Mutating a minibinder against a thioesterase-like protein

The target is a fluoroacetyl-CoA-specific thioesterase-like domain-containing protein from Bacillota.

Target sequence, possibly one domain of the protein: MIEHNIKEGMIFNFKKLTSPNDSCANAGSPELYFLVSTPAIIHMMIEASSEMLDDLLPKDYITIGVYVDITHENPTLVGEEIVLSTKVVKVNGNELTLEYTGSDAHGVFCKGNYVRRIVNKNKLMENSFKRFSE

Starting minibinder: MSEELEQLARKYGFSEKAIIATKALIEMAKKIKDIARIKRIVSNAKDVVKHNEPWVKPSHVDEVLDRALEEVKASK

Predicted complex (target, then binder):
């Protein structure tokens, strides 16, 4: 069991002015072209998690993604500033459950859950190589 | 979106996706009262098209989207 200071109830707000790279222009229906895409929001969830958690871990430990879901409550346009509000809602050993709410100037546009696991970098790489050695 | 503007966008090399998207943007913008907000939406849309349609000359993107803005304004 590793020692860390990540506690239930911790909150972090991740802000981004969305950019053209966040659009649905290269995937999906044409009508969605100018909207912020699901993959862009997932990428922001990863960034927010890293900013929130990385400095709270002992040396050689990181978090990796285990589970993600997103509910799109409303669309948001590329060019809007968004806030992803993240909260640690459960700590179970090495497993962290985060709850996300995405807002723009018009209100909530998405909600999601993101489960990350605390792992040792060296053990992760070693185990990954075992998978590929056969 | 007028047929004239649609033909201009095709002439300038807009993808069919971008043309359909511009039509949808115009219809959404017609429902917005605040002209300053419409201008920001159109400005951001220019950047999205320039990023995703690099074969279209940037000044041509500007021209199409500026005319789209004028069509929205004319609907008020």
């Amino acid at each position: 069991m590793i020692e860390h200071n990540i506690k239930e109830g911790m909150i972090f707000n991740f802000k981004k002015l969305t950019s053209p790279n966040d659009s649905c222009a290269n995937a999906g229906s044409p009508e969605l072209y100018f909207l912020v895409s699901t993959p862009a929001i997932i990428h922001m969830m990863i960034e927010a998690s890293s900013e929130m958690l990385d400095d709270l871990l002992p040396k050689d430990y990181i978090t990796i993604g285990v589970y993600v879901d997103i509910t799109h409550e409303n669309p948001t346009l590329v060019g809007e500033e968004i806030v992803l509000s993240t909260k640690v809602v459960k700590v179970n050993g090495n497993e962290l459950t985060l709850e996300y709410t995405g807002s723009d100037a018009h209100g909530v546009f998405c909600k999601g859950n993101y489960v990350r696991r605390i792992v040792n970098k060296n053990k992760l790489m070693e185990n990954s190589f075992k998978r590929f050695s056969e | 979106m007028s047929e004239e503007l649609e033909q201009l966008a095709r002439k300038y090399g807009f993808s069919e996706k971008a043309i359909i998207a511009t039509k949808a943007l115009i219809e959404m913008a017609k429902k917005i009262k605040d002209i300053a907000r419409i201008k920001r939406i159109v400005s951001n849309a220019k950047d999205v098209v320039k990023h995703n349609e690099p074969w279209v000359k940037p000044s041509h993107v500007d021209e199409v989207l500026d005319r789209a803005l004028e069509e929205v304004k004319a609907s008020k």

All structures and binding effects here are computed estimates that only experiments could confirm.

Binder A21, in helix 2, rests against the target's Y33 and F34. Is my colleague right that A21→V is predicted to bind more poorly than the template, meaning the best design so far?

Result: Yes, far more poorly, and no reliable complex is predicted. Branched valine probably needs more room than these aromatic rings leave.

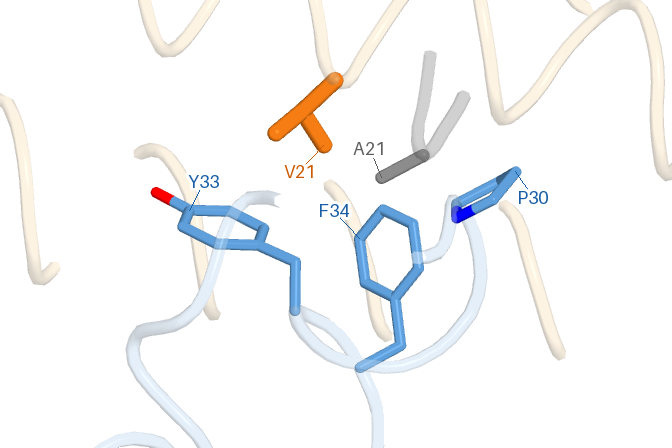
A21→V by target P30, Y33 and F34, with the old side chain gray, the new one orange and target residues blue. The close-ups each come from a single predicted structure, whose polar contacts are dashed; a bond that most other predictions lack is treated as absent in the text.

Binder V48, in helix 3, nestles among target P20, Y33, F34 and V78. Could you tell me whether V48→A improves predicted affinity?

Result: No, predicted affinity drops sharply, and the binder's placement becomes uncertain. Alanine likely leaves a gap in a hydrophobic pocket that valine fits well.

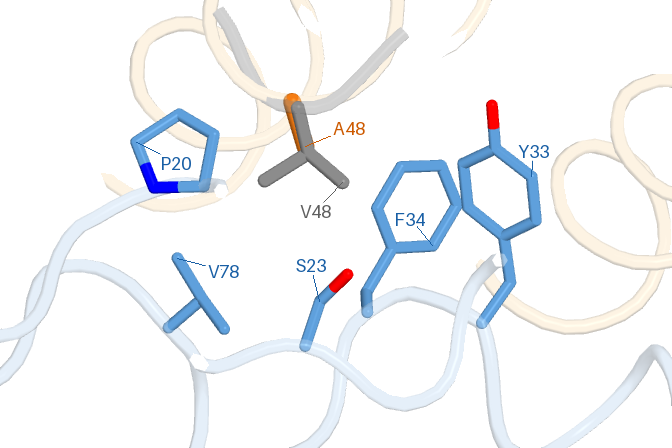
V48→A among target P20, S23, Y33, F34 and V78.

Binder K17, in helix 2, lies against target P30 and Y33, while V48 fills its pocket. True or false: K17→V + V48→W would outperform the template in predicted binding.

Result: False, it is expected to underperform badly, with no trustworthy binding arrangement. Tryptophan may overfill the pocket and valine may lack lysine's reach, but their effects cannot be separated.

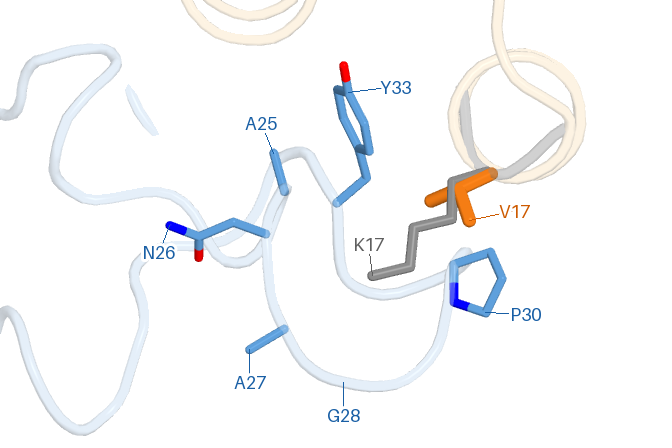
K17→V near target P30 and Y33, with the variant laid onto the template's pose.

Binder N44, in helix 3, touches target G79, and binder loop residue E53 hydrogen-bonds to target Y33. Would swapping the template for N44→V + E53→L improve our predicted hit?

Result: No, it is a predicted setback. V44 meets target V78 as well as G79, but L53 only grazes Y33. Binder H51 also loses touch with target N21, and binder N52 loses its hydrogen bond to target S23. The added hydrophobic contact apparently does not repay these polar losses.

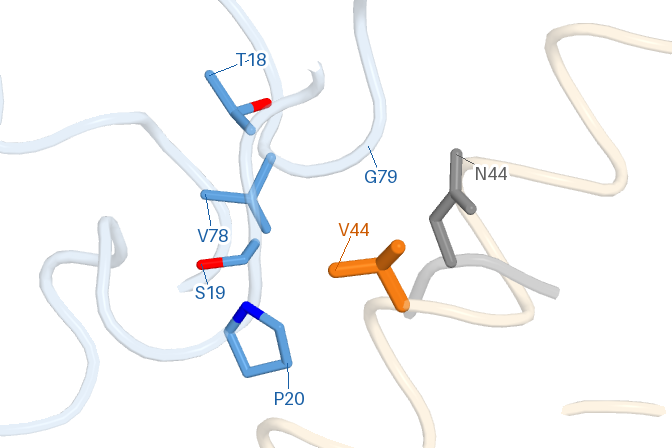
N44→V near target P20, V78 and G79.

Binder T22, in helix 2, just brushes target F34. Would T22→L disrupt predicted binding?

Result: No, modelled binding looks undisturbed. Leucine also only skims F34, so its extra hydrophobic surface probably goes unused. The template stays.

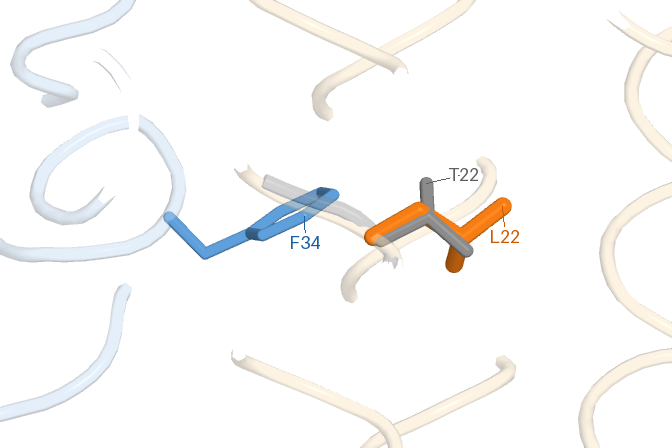
T22→L beside target F34.

In binder helix 2, A21 meets target Y33 and F34, and M28 meets target L77. My colleague expects A21→H + M28→L to bind more poorly than the template. Do the predictions agree?

Result: Yes, predicted binding is far poorer, and no convincing complex emerges. Histidine probably crowds position 21, as valine seems to, although M28→L may contribute.

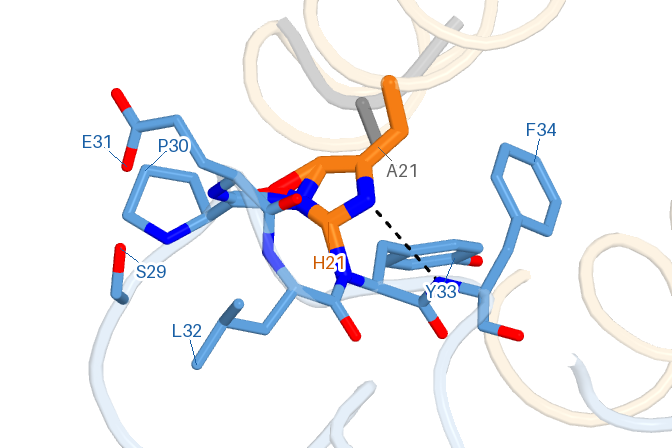
A21→H near target P30, Y33 and F34.

Binder M28 leans on target L77. I'd be obliged to know whether M28→F alone improves predicted affinity.

Result: No, predicted affinity is steady. Phenylalanine keeps the L77 contact, suggesting that either large hydrophobic side chain serves. The template retains methionine.

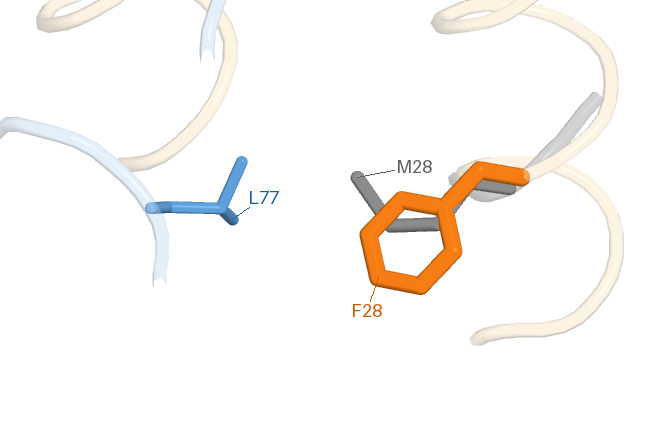
M28→F beside target L77.

Binder A21 presses its methyl group against target Y33 and F34. True or false: A21→G would outperform the template in predicted binding.

Result: True, it is predicted to do better, and it becomes the template. G21 makes only slight contact with target P30, Y33 and F34. Glycine usually costs a helix some stability, but here removing the side chain may let the helix settle more comfortably against the rings. That would also fit the outcomes with valine and histidine.

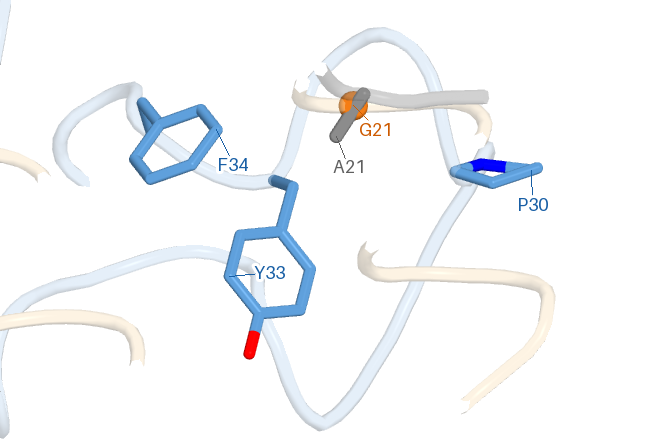
A21→G by target P30, Y33 and F34.

Binder A18, in helix 2, touches target Y33, and binder H51, in helix 3, touches target P20 and N21. Would moving to A18→T + H51→Y improve our predicted hit?

Result: No, the prediction is a setback. T18 adds a hydrogen bond to Y33, Y51 keeps histidine's partners, and binder K17 gains a hydrogen bond to the backbone of target A25. However, the bonds from binder N52 to target S23 and from binder E53 to target Y33 disappear. The new bonds may be a poor trade for the old, though neither mutation can be singled out.

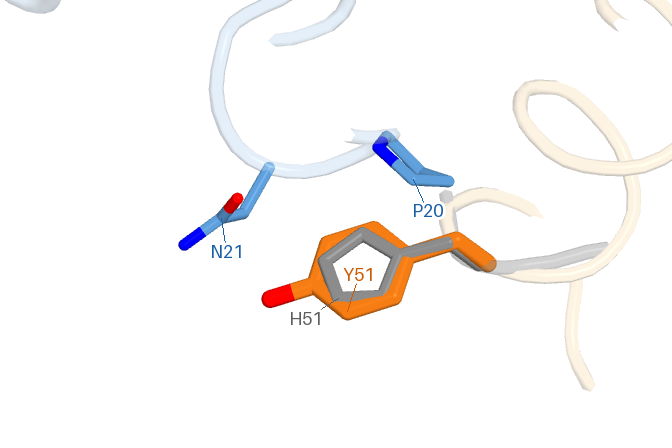
H51→Y beside target P20 and N21.

Binder A45, in helix 3, sits against target F34, and binder E53 hydrogen-bonds to target Y33. Would A45→K + E53→D disrupt predicted binding?

Result: Yes, modelled binding is severely disrupted. K45 touches target F34 and L77 and hydrogen-bonds to the backbone of V78, while D53 keeps the Y33 bond. Binder H51 gains a hydrogen bond to target N21, and binder N44 leaves target G79. These contacts do not explain so large a drop. Burying a charged lysine among hydrophobic residues is one possible cost.

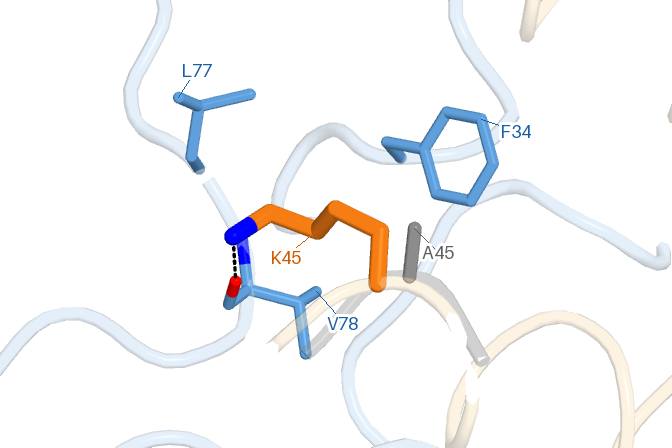
A45→K among target F34, L77 and V78.

In binder helix 3, R37 scarcely reaches target E80 and H106, while N52 hydrogen-bonds to target S23 and N26 and touches A25. Is it true, as my colleague thinks, that R37→Y + N52→H is predicted to bind more poorly than the template?

Result: No, it is predicted to bind more strongly and becomes the template, with G21 retained. Y37 lies against both E80 and H106 and hydrogen-bonds to each. H52 keeps the S23 bond and A25 contact, and exchanges the N26 bond for one to the backbone of target P20. Rings that combine packing surface with hydrogen bonding may suit these polar sites, but the credit belongs to the pair.

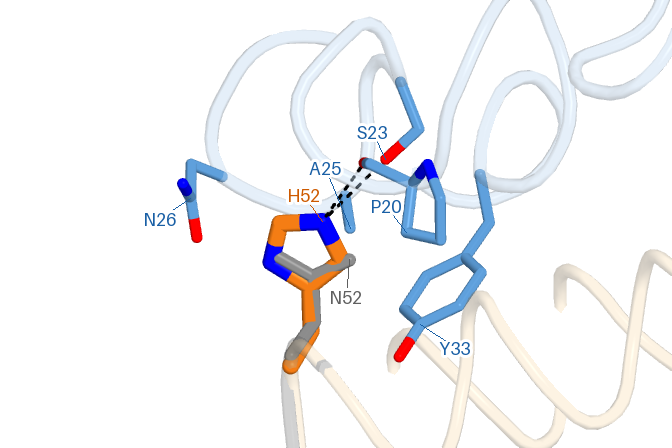
N52→H among target P20, S23, A25, N26 and Y33.

Binder K17 lies along target P30 and Y33, and binder Y37 touches and hydrogen-bonds to target E80 and H106. Can you tell me whether K17→Y + Y37→M improves predicted affinity?

Result: No, predicted affinity falls steeply. Y17 keeps lysine's partners, but M37 retains only a contact with H106 and loses both hydrogen bonds. Losing the tyrosine at 37 is the likelier cause, although the change at 17 could also matter.

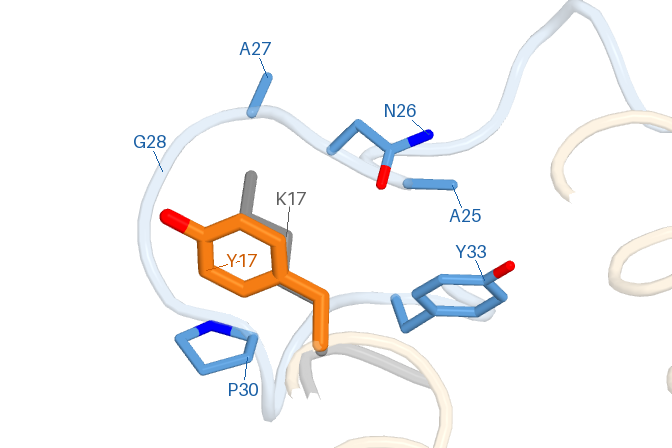
K17→Y near target P30 and Y33.

Binder L65 and K73, in helix 4, have no lasting contact with the target. True or false: L65→M + K73→L would outperform the template in predicted binding.

Result: False, the two are predicted to roughly tie. M65 brushes target F34, probably too lightly to matter, and L73 stays clear of the target.

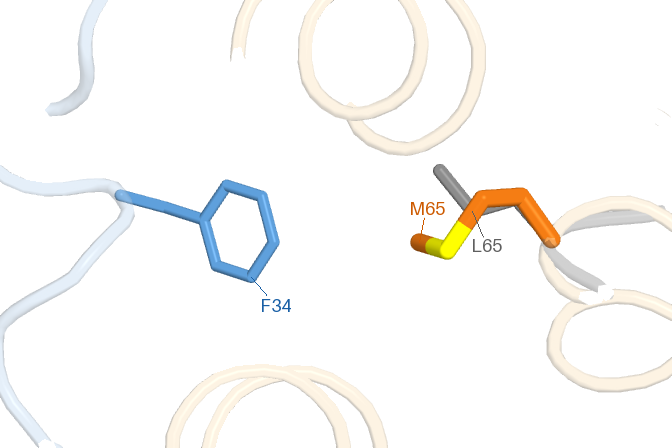
L65→M near target F34.

Binder E3, in helix 1, and A29, in helix 2, both lie off the interface. Would replacing the template with E3→P + A29→M improve our predicted hit?

Result: No, it is predicted to be a lateral change. Neither new residue engages the target, and proline is probably tolerated because it sits so near the start of the chain.

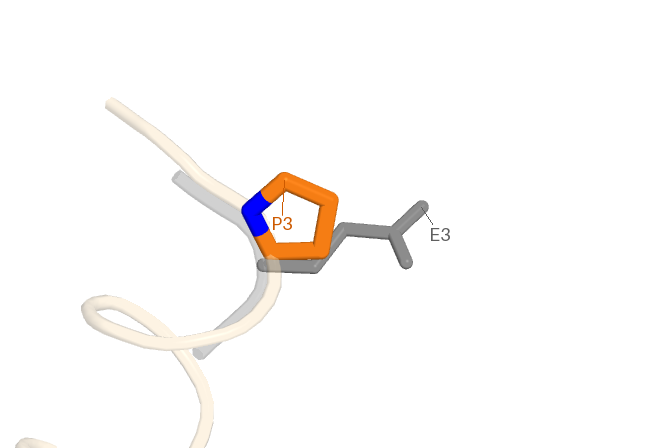
E3→P, with no target residue close enough to draw.

Neither A29 nor L65 of the binder holds a contact with the target. Would A29→M + L65→M disrupt predicted binding?

Result: No, computed binding is about the same. M29 remains off the interface and M65 grazes target F34. Binder H51 loses its contact with target N21, which suggests that this contact matters little by itself.

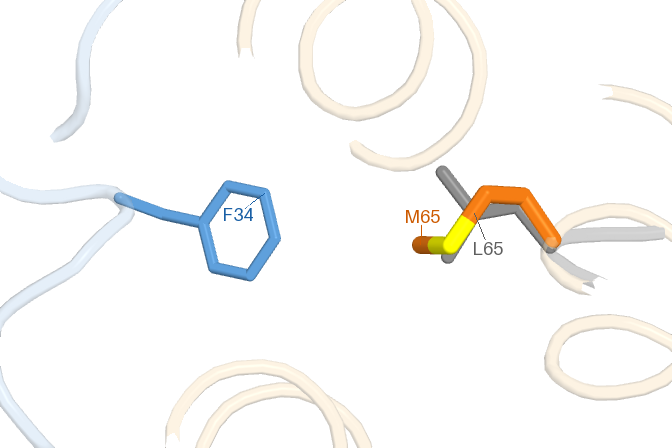
L65→M, from the A29→M + L65→M variant, near target F34.

Binder K39, in helix 3, has no regular target partner, and neither does L65. My colleague thinks K39→E + L65→M is predicted to bind more poorly than the template. What is your opinion?

Result: No, predicted binding is comparable. M65 again skims target F34, and E39 finds no partner, which is presumably why reversing the charge has so little effect.

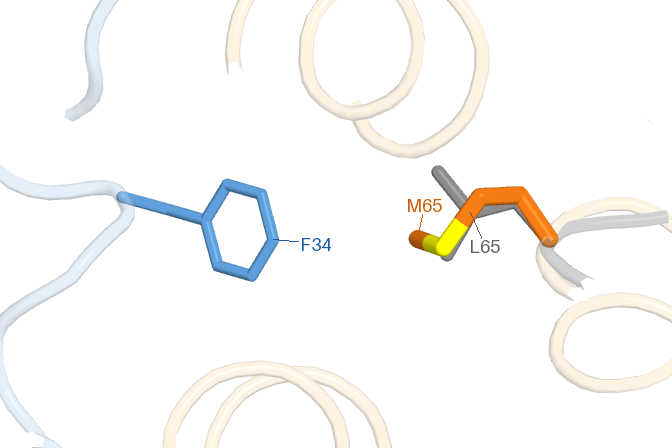
L65→M, from the K39→E + L65→M variant, near target F34.

Binder E3 and L65 both sit outside the contact surface. I'd be grateful to learn whether E3→P + L65→M improves predicted affinity.

Result: No, predicted affinity holds level. P3 stays away from the target, and the faint touch of M65 on target F34 once more brings no evident gain.

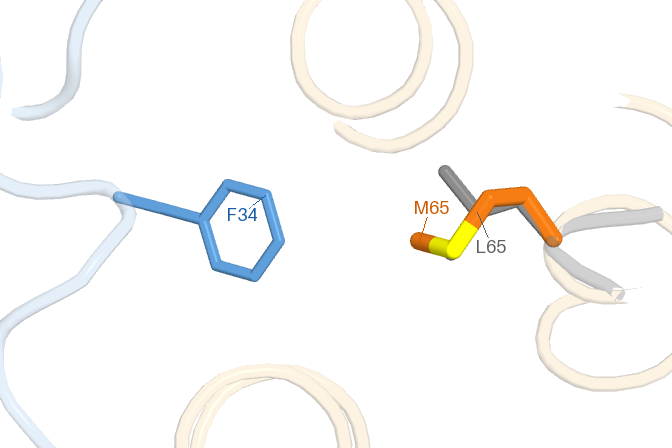
L65→M, from the E3→P + L65→M variant, near target F34.

Binder K33, in a loop, and K73, in helix 4, form no persistent contacts with the target. True or false: K33→P + K73→L would outperform the template in predicted binding.

Result: False, the prediction is close to a tie. Neither replacement engages the target, and the loop seems to accommodate proline.

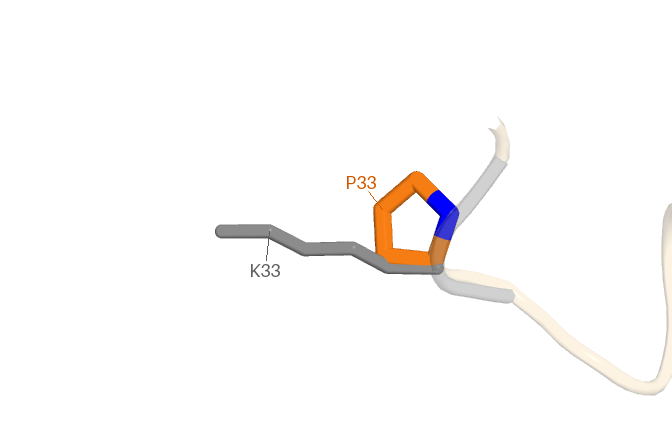
K33→P, with no target residue close enough to draw.

The best design overall carries A21→G + R37→Y + N52→H. It is predicted to bind far better than the starting minibinder, with a confidently modelled interface.

Final minibinder: MSEELEQLARKYGFSEKAIIGTKALIEMAKKIKDIAYIKRIVSNAKDVVKHHEPWVKPSHVDEVLDRALEEVKASK

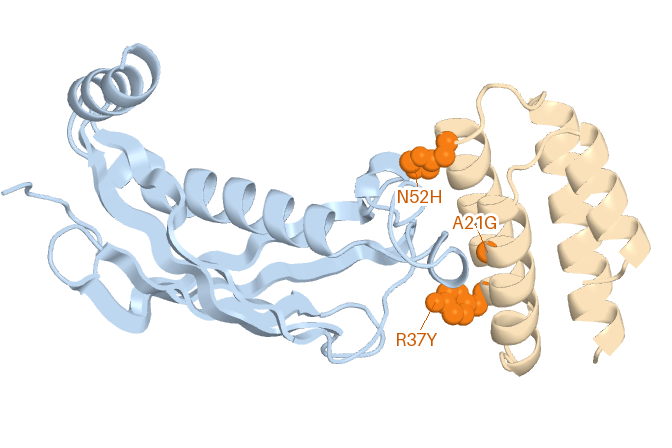
The final complex, with the target pale blue, the binder pale orange and side chains that differ from the start as orange spheres.

What does this target want from a binder? The predictions favor a close fit of binder helices 2 and 3 around target Y33 and F34. Binder position 21 does best with glycine, while position 48 favors valine's intermediate hydrophobic bulk among target P20, Y33, F34 and V78. Binder A18 covers target Y33, and binder L25, A45 and V49 cover target F34. Binder I41 and M28 meet target L77, with phenylalanine serving about equally at 28. Binder K17, I20 and A24 extend the interface across target P30 and E31.

Around this core, the predictions favor side chains that can hydrogen-bond: tyrosine at binder position 37 for target E80 and H106, histidine at 52 for target S23 and the P20 backbone, and glutamate at 53 for target Y33. These preferences come from paired mutations, so each is less certain alone.

The predictions argue against enlarging binder position 21 or shrinking 48 and, more tentatively, against tryptophan at 48, lysine at 45 or giving up the hydrogen bonds at 37, 52 and 53. The mutations tried at binder positions 3, 22, 29, 33, 39, 65 and 73, which reach the target faintly or not at all, offer no predicted gain.